User: An arginine on one strand of my target pairs with two acidic side chains of my 83-residue minibinder. The target is a nuclear transport factor 2 family protein from Rhodococcus.

Target sequence: MTDLDRSLLDELAIRKLTDAYSHAVMRGDGFAAAACYSESGILSAYKAPDIVGRDKIGTILDKTLTPLKFTILTCTNGVVEVAGDNAVASWSVSEWLAVEDGDTLTCNFGVYEDTLARFAEGWRFTLRRFQVFSRGLVPFSGRFSSQPDLEHDYTVPRFLDPA

Starting binder: MLTFEELKERAERKADEAKEEKSLENYDFFLNVASWAEALEEAKETGEDITEEAEDALAEYSEIPELSEEGLDIFQEILDAAR

Backbone model:
């Protein structure tokens, strides 16, 4: 296996870690999100003190996420650079939040800047820094669902509907 | 003269009230104030100085009109205890 092959596999693993974090946040699972950090990992967020340690991160995320009825977290435009057992990454972030049905969403736009390392259990964040460029309220007239419609039939995708 | 722990607990009770009122902005704010009380206490015990970062955060929160004046007062009291 070449050094390039290892670097590409590592980049894929890091992108999967970021996706797992975002999914955990969107489902309100603060401890699952915290599992993406190393044991001594750091979450650094704008206007808050650094949160040091996986267990503290889990406790804080559990508290932050529990009251939310609606959470979408997207991380896009990722740049990932791997050097051996260490990596850095940067992601464009949009975060859309609500605690109830209503006339507005809270929106955060910014960047995640990450450092990562390879551990026995895989790649983990050693630092995730969230820099917020803009936060605001957006008018929104929709209704939120906390559950997908389980009665929906996904056996035939719409673009493949038979004639 | 409230201790860091008493100030943290006061902020946490206010966070619970904000949660009951469904105020996301104040819920997050009070949780951050409680986190600052803990962080400043730990920094004082270890000799680390993070008061400039905390002062910057308070200044930014003070410019947000929707945030609780009581939360700003608690945060200022935490900063006073840290000095």
């Amino acid at each position: 296996m070449t050094d390039l092959d290892r670097s590409l596999l590592d980049e894929l693993a890091i992108r999967k870690l970021t996706d797992a974090y975002s999914h955990a946040v969107m489902r309100g699972d603060g401890f699952a999100a915290a599992a993406c950090y190393s044991e001594s990992g750091i979450l650094s967020a704008y206007k808050a003190p650094d949160i040091v340690g996986r267990d503290k991160i889990g406790t804080i995320l559990d508290k932050t996420l529990t009251p939310l009825k609606f959470t979408i977290l997207t991380c896009t435009n990722g740049v990932v650079e791997v050097a051996g057992d260490n990596a850095v990454a940067s992601w464009s972030v949009s975060e859309w939040l609500a605690v109830e049905d209503g006339d507005t969403l809270t929106c955060n736009f910014g960047v995640y800047e990450d450092t990562l390392a390879r551990f026995a259990e895989g790649w983990r964040f050693t630092l995730r820094r969230f820099q917020v460029f803009s936060r605001g309220l957006v008018p929104f007239s929709g209704r939120f669902s906390s559950q997908p419609d389980l009665e929906h039939d996904y056996t035939v995708p719409r673009f493949l509907d038979p004639a | 003269m409230l201790t860091f722990e008493e100030l943290k607990e006061r902020a946490e009770r206010k966070a619970d009230e904000a949660k009951e009122e469904k105020s996301l902005e104040n819920y997050d704010f009070f949780l951050n104030v409680a986190s600052w009380a803990e962080a400043l206490e730990e920094a004082k015990e270890t000799g680390e100085d993070i008061t400039e970062e905390a002062e910057d955060a308070l200044a930014e929160y003070s410019e947000i009109p929707e945030l609780s004046e009581e939360g700003l007062d608690i945060f200022q009291e935490i900063l006073d205890a840290a000095r």

What surrounds that arginine?

Reply: It is target R135, and its salt bridges are with binder E25 and D28. Both belong to the binder's second helix, which also lies against target K63, a hydrophobic patch around L97, and the loop from Y46 to P49. The third helix meets that loop too. All structures and binding outcomes here are computed predictions rather than measurements.

User: The first candidate is L31S, in helix 2, where the leucine rests against target K63. What happens?

Reply: It is predicted to bind far worse. Serine makes no lasting contact, and binder K22 loses target E100. Leucine probably covers the hydrocarbon part of the lysine, which serine is too short to do.

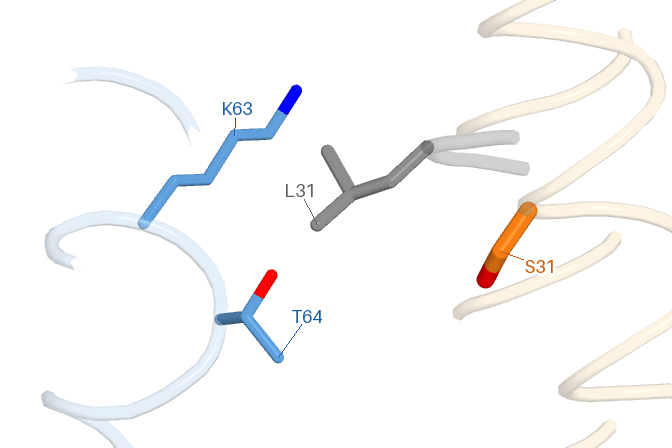
L31S beside target K63 and T64, with the old side chain gray, the new one orange and target residues blue. Only one of the repeated predictions is pictured each time, with dashes for its possible hydrogen bonds; only those that persist from model to model count as bonds in the text.

User: What about A57Q? This helix 3 alanine only grazes target K47.

Reply: Predicted binding is far worse. Glutamine lies against K47 and binder N32 gains a hydrogen bond to that residue's backbone, but binder E25 loses its salt bridge, Y27 its hydrogen bond and L31 its packing. The extra bulk may shift the whole binder.

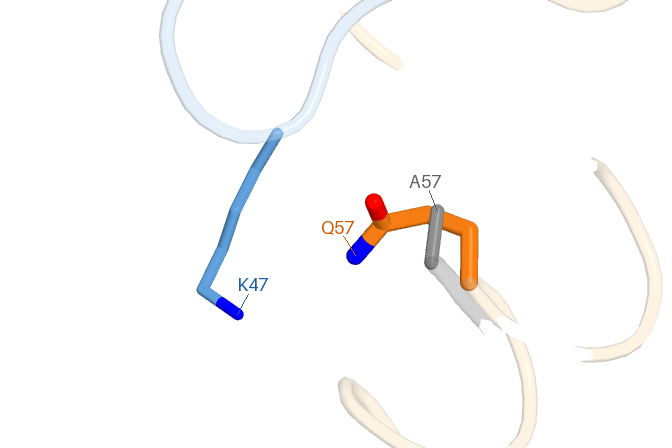
A57Q beside target K47.

User: K22D changes a loop lysine that touches target E100. How does it fare?

Reply: It is predicted to bind worse. Aspartate touches both target V99 and E100, but swapping a positive charge for a negative one beside a glutamate is probably unfavorable.

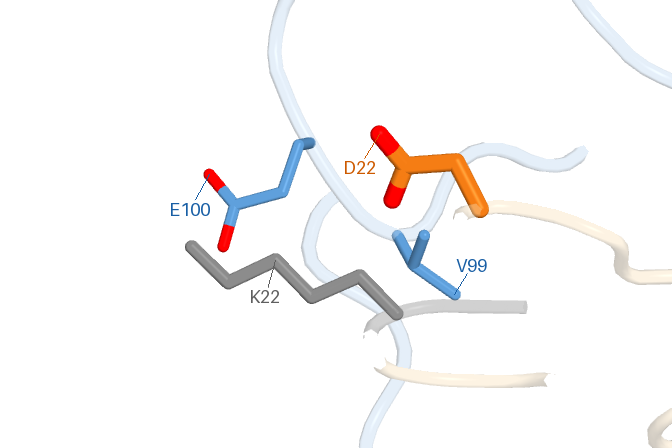
K22D with target V99 and E100.

User: And L24R? This helix 2 leucine nestles among target L68, L97, V99 and T106.

Reply: The candidate is predicted to bind far worse. Arginine hydrogen-bonds to the backbone of target T64 but leaves L97 and T106, and binder D28 loses its salt bridge. This largely hydrophobic patch seems a poor home for a long, charged side chain.

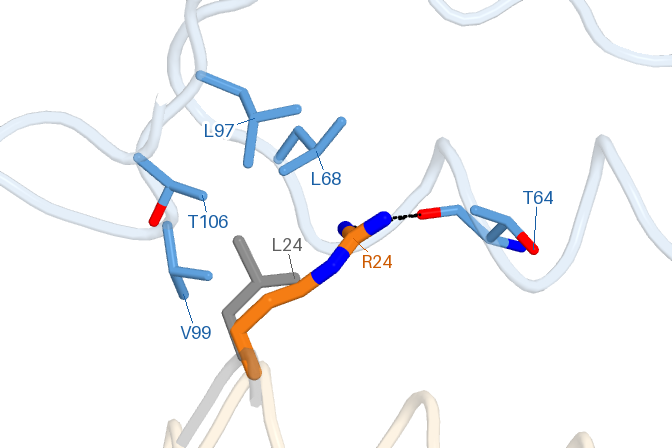
L24R among target T64, L68, L97, V99 and T106.

User: Y27P replaces a helix 2 tyrosine that contacts target K63 and P67 and hydrogen-bonds to the K63 backbone. What follows?

Reply: Far worse predicted binding, with no reliable placement of the binder. Proline cannot supply that hydrogen bond and may also distort the helix.

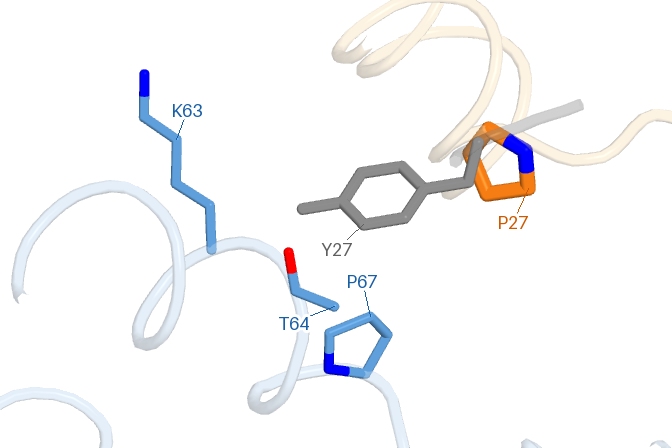
Y27P laid onto the working design's pose, with target K63, T64 and P67.

User: What of N32Y, where helix 2 meets target A48?

Reply: It is predicted to bind far worse. Tyrosine keeps the A48 contact and binder E60 gains a salt bridge to target K47, but binder L31 comes off target K63. The ring may be too large to let the helix settle.

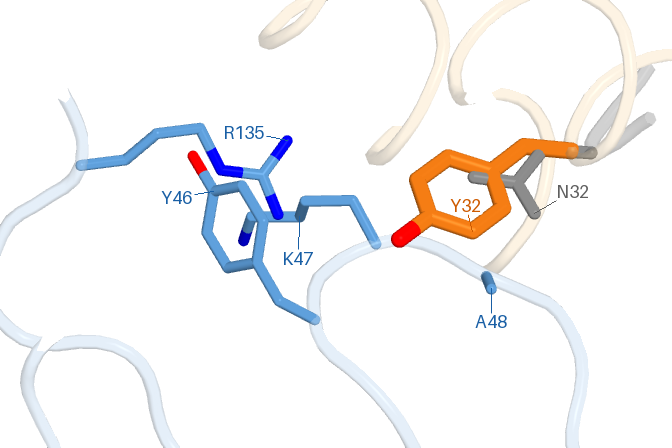
N32Y with target Y46, K47, A48 and R135.

User: Does A57E, at the alanine skimming target K47, change things?

Reply: Yes, it is predicted to bind far worse. No dependable pose emerges, despite the opposite charges. Taken with glutamine, this suggests the position has little room.

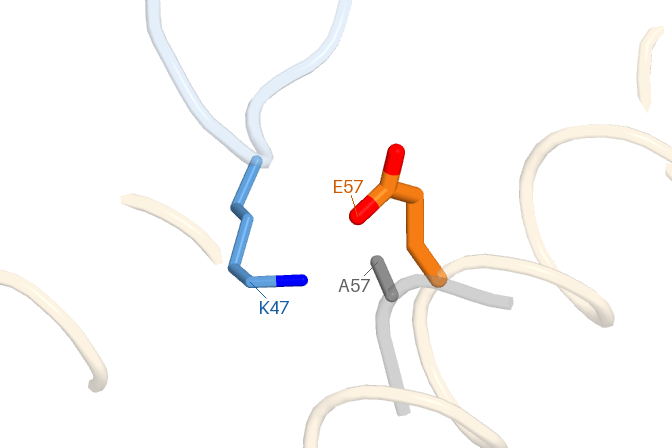
A57E beside target K47.

User: How about L31H, at the leucine lying on target K63?

Reply: Binding is predicted to be far worse. Like serine, histidine holds no consistent contact, so a polar ring appears no substitute for leucine's hydrophobic fit.

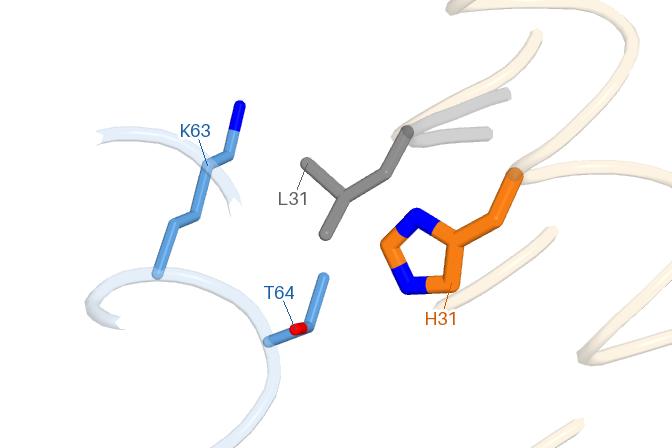
L31H with target K63 and T64.

User: M1G alters the binder's first residue, which has no regular partner on the target. Any effect?

Reply: It is predicted to bind about the same. Glycine has no partner either, and the edit is not kept.

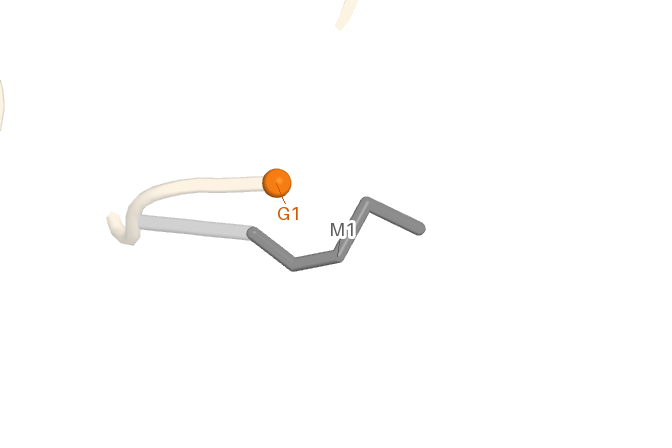
M1G, with no target residue near enough to draw.

User: E25M replaces a helix 2 glutamate that lies against target R135 and forms a salt bridge with it. What is the result?

Reply: The candidate is predicted to bind worse. Methionine only brushes R135. The lost charge pair is the likely cost, even though binder E60 gains one with target K47.

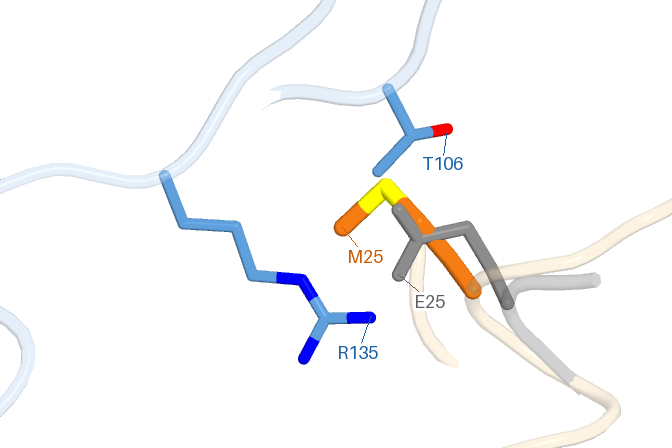
E25M with target T106 and R135.

User: And S23D? This loop serine, just before helix 2, makes no sustained target contact.

Reply: It is predicted to bind better and becomes the working design. Aspartate makes no sustained contact either, so the contacts do not explain the gain. It might stabilize the start of the helix, as aspartate often does.

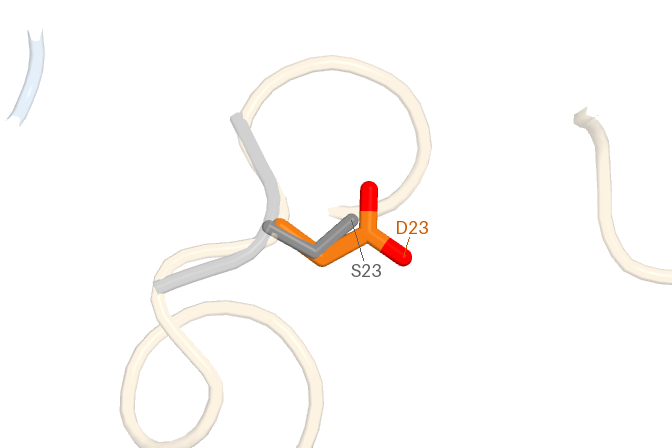
S23D, with no target residue near enough to draw.

User: Y61L changes a helix 3 tyrosine that leans on target K47 and hydrogen-bonds to its backbone. How does it compare?

Reply: It is predicted to bind worse than the S23D working design. Leucine still touches K47 but cannot make the hydrogen bond, and binder E25 loses its salt bridge. Those losses apparently outweigh new salt bridges from binder E12 and E60 to target K63 and K47, respectively, and a contact between binder K22 and target V99.

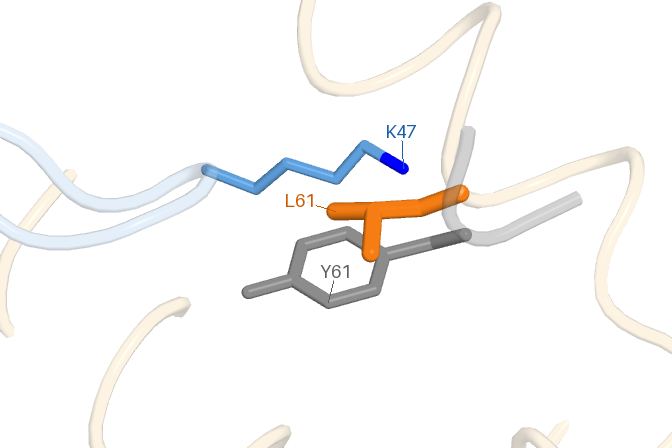
Y61L beside target K47.

User: What about E48T, in a binder loop with no stable hold on the target?

Reply: Predicted binding is essentially unchanged. Threonine also stays out of the interface, and the working design keeps its glutamate.

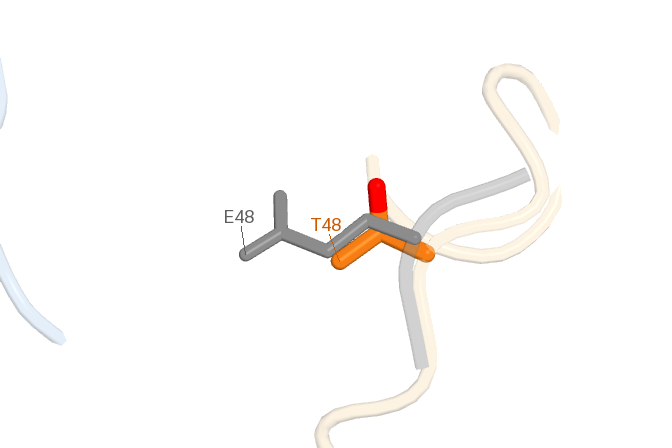
E48T, with no target residue near enough to draw.

User: L31W puts tryptophan where leucine meets target K63. What happens?

Reply: It is predicted to bind far worse. Tryptophan keeps that contact, but binder L24 trades target L68 and L97 for L137, binder E25 loses its salt bridge, and binder K8 nears the like-charged K63. All three replacements suggest that leucine's size and shape matter along with its hydrophobicity.

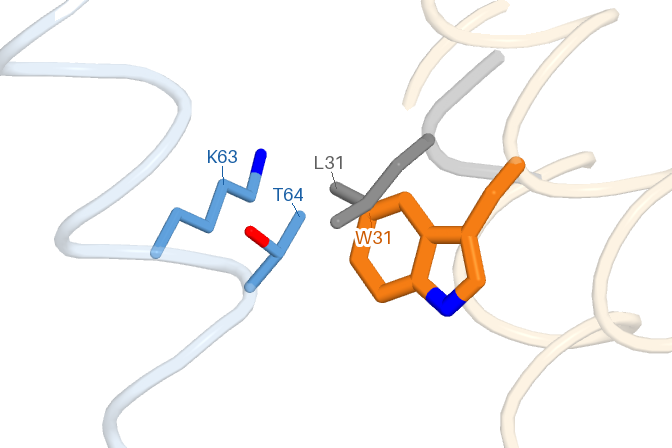
L31W with target K63 and T64.

User: And S35L, at a helix 2 serine that touches target P49?

Reply: This candidate is predicted to bind better, so S35L joins S23D in the working design. Leucine keeps P49 and also reaches target I60. Burying more hydrophobic surface probably outweighs the lost salt bridge between binder E42 and target K56.

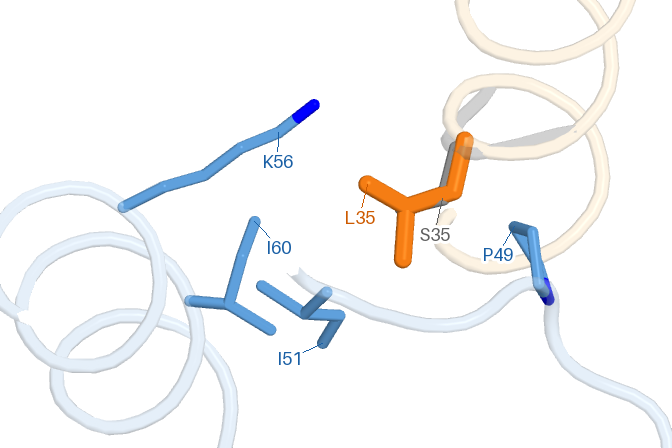
S35L among target P49, I51, K56 and I60.

User: How does K22M do, at the loop lysine beside target E100?

Reply: It is predicted to bind worse and is not kept. Methionine touches target V99 and E100, while binder L31 loses target K63. As with aspartate, removing the positive charge near E100 is a plausible cause.

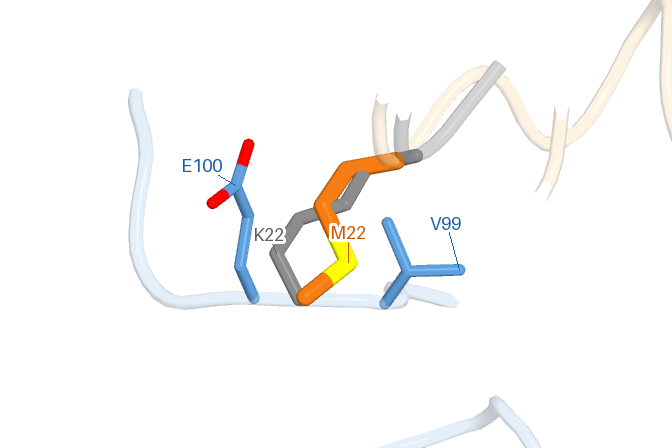
K22M with target V99 and E100.

User: Which design comes out best, and what does this target want?

Reply: S23D+S35L, which is predicted to bind better than the start, with a confidently modelled interface.

Final sequence: MLTFEELKERAERKADEAKEEKDLENYDFFLNVALWAEALEEAKETGEDITEEAEDALAEYSEIPELSEEGLDIFQEILDAAR

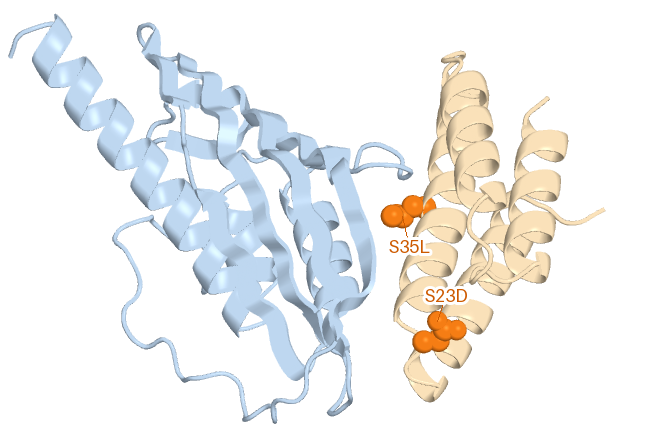
The whole final complex, with the target pale blue, the binder pale orange and the S23D+S35L side chains as orange spheres.

The predictions favor an interface carried by helix 2, with leucines at binder positions 24, 31 and 35. These meet, respectively, the target's patch of L68, L97, V99 and T106, its K63, and its P49 and I60. They also favor tyrosines at 27 and 61, hydrogen-bonded to the backbones of target K63 and K47. Binder W36 grips the K47 to P49 loop too, though no candidate tests it.

Around that core, the preferred binder has an acid at 25, joining D28 against target R135, a lysine at 22 near target E100, and an aspartate at 23. The predictions weigh against bulk at 32 or 57, arginine at 24, proline at 27, and polar or oversized side chains at 31. An added contact is no assurance of better predicted binding when it displaces others.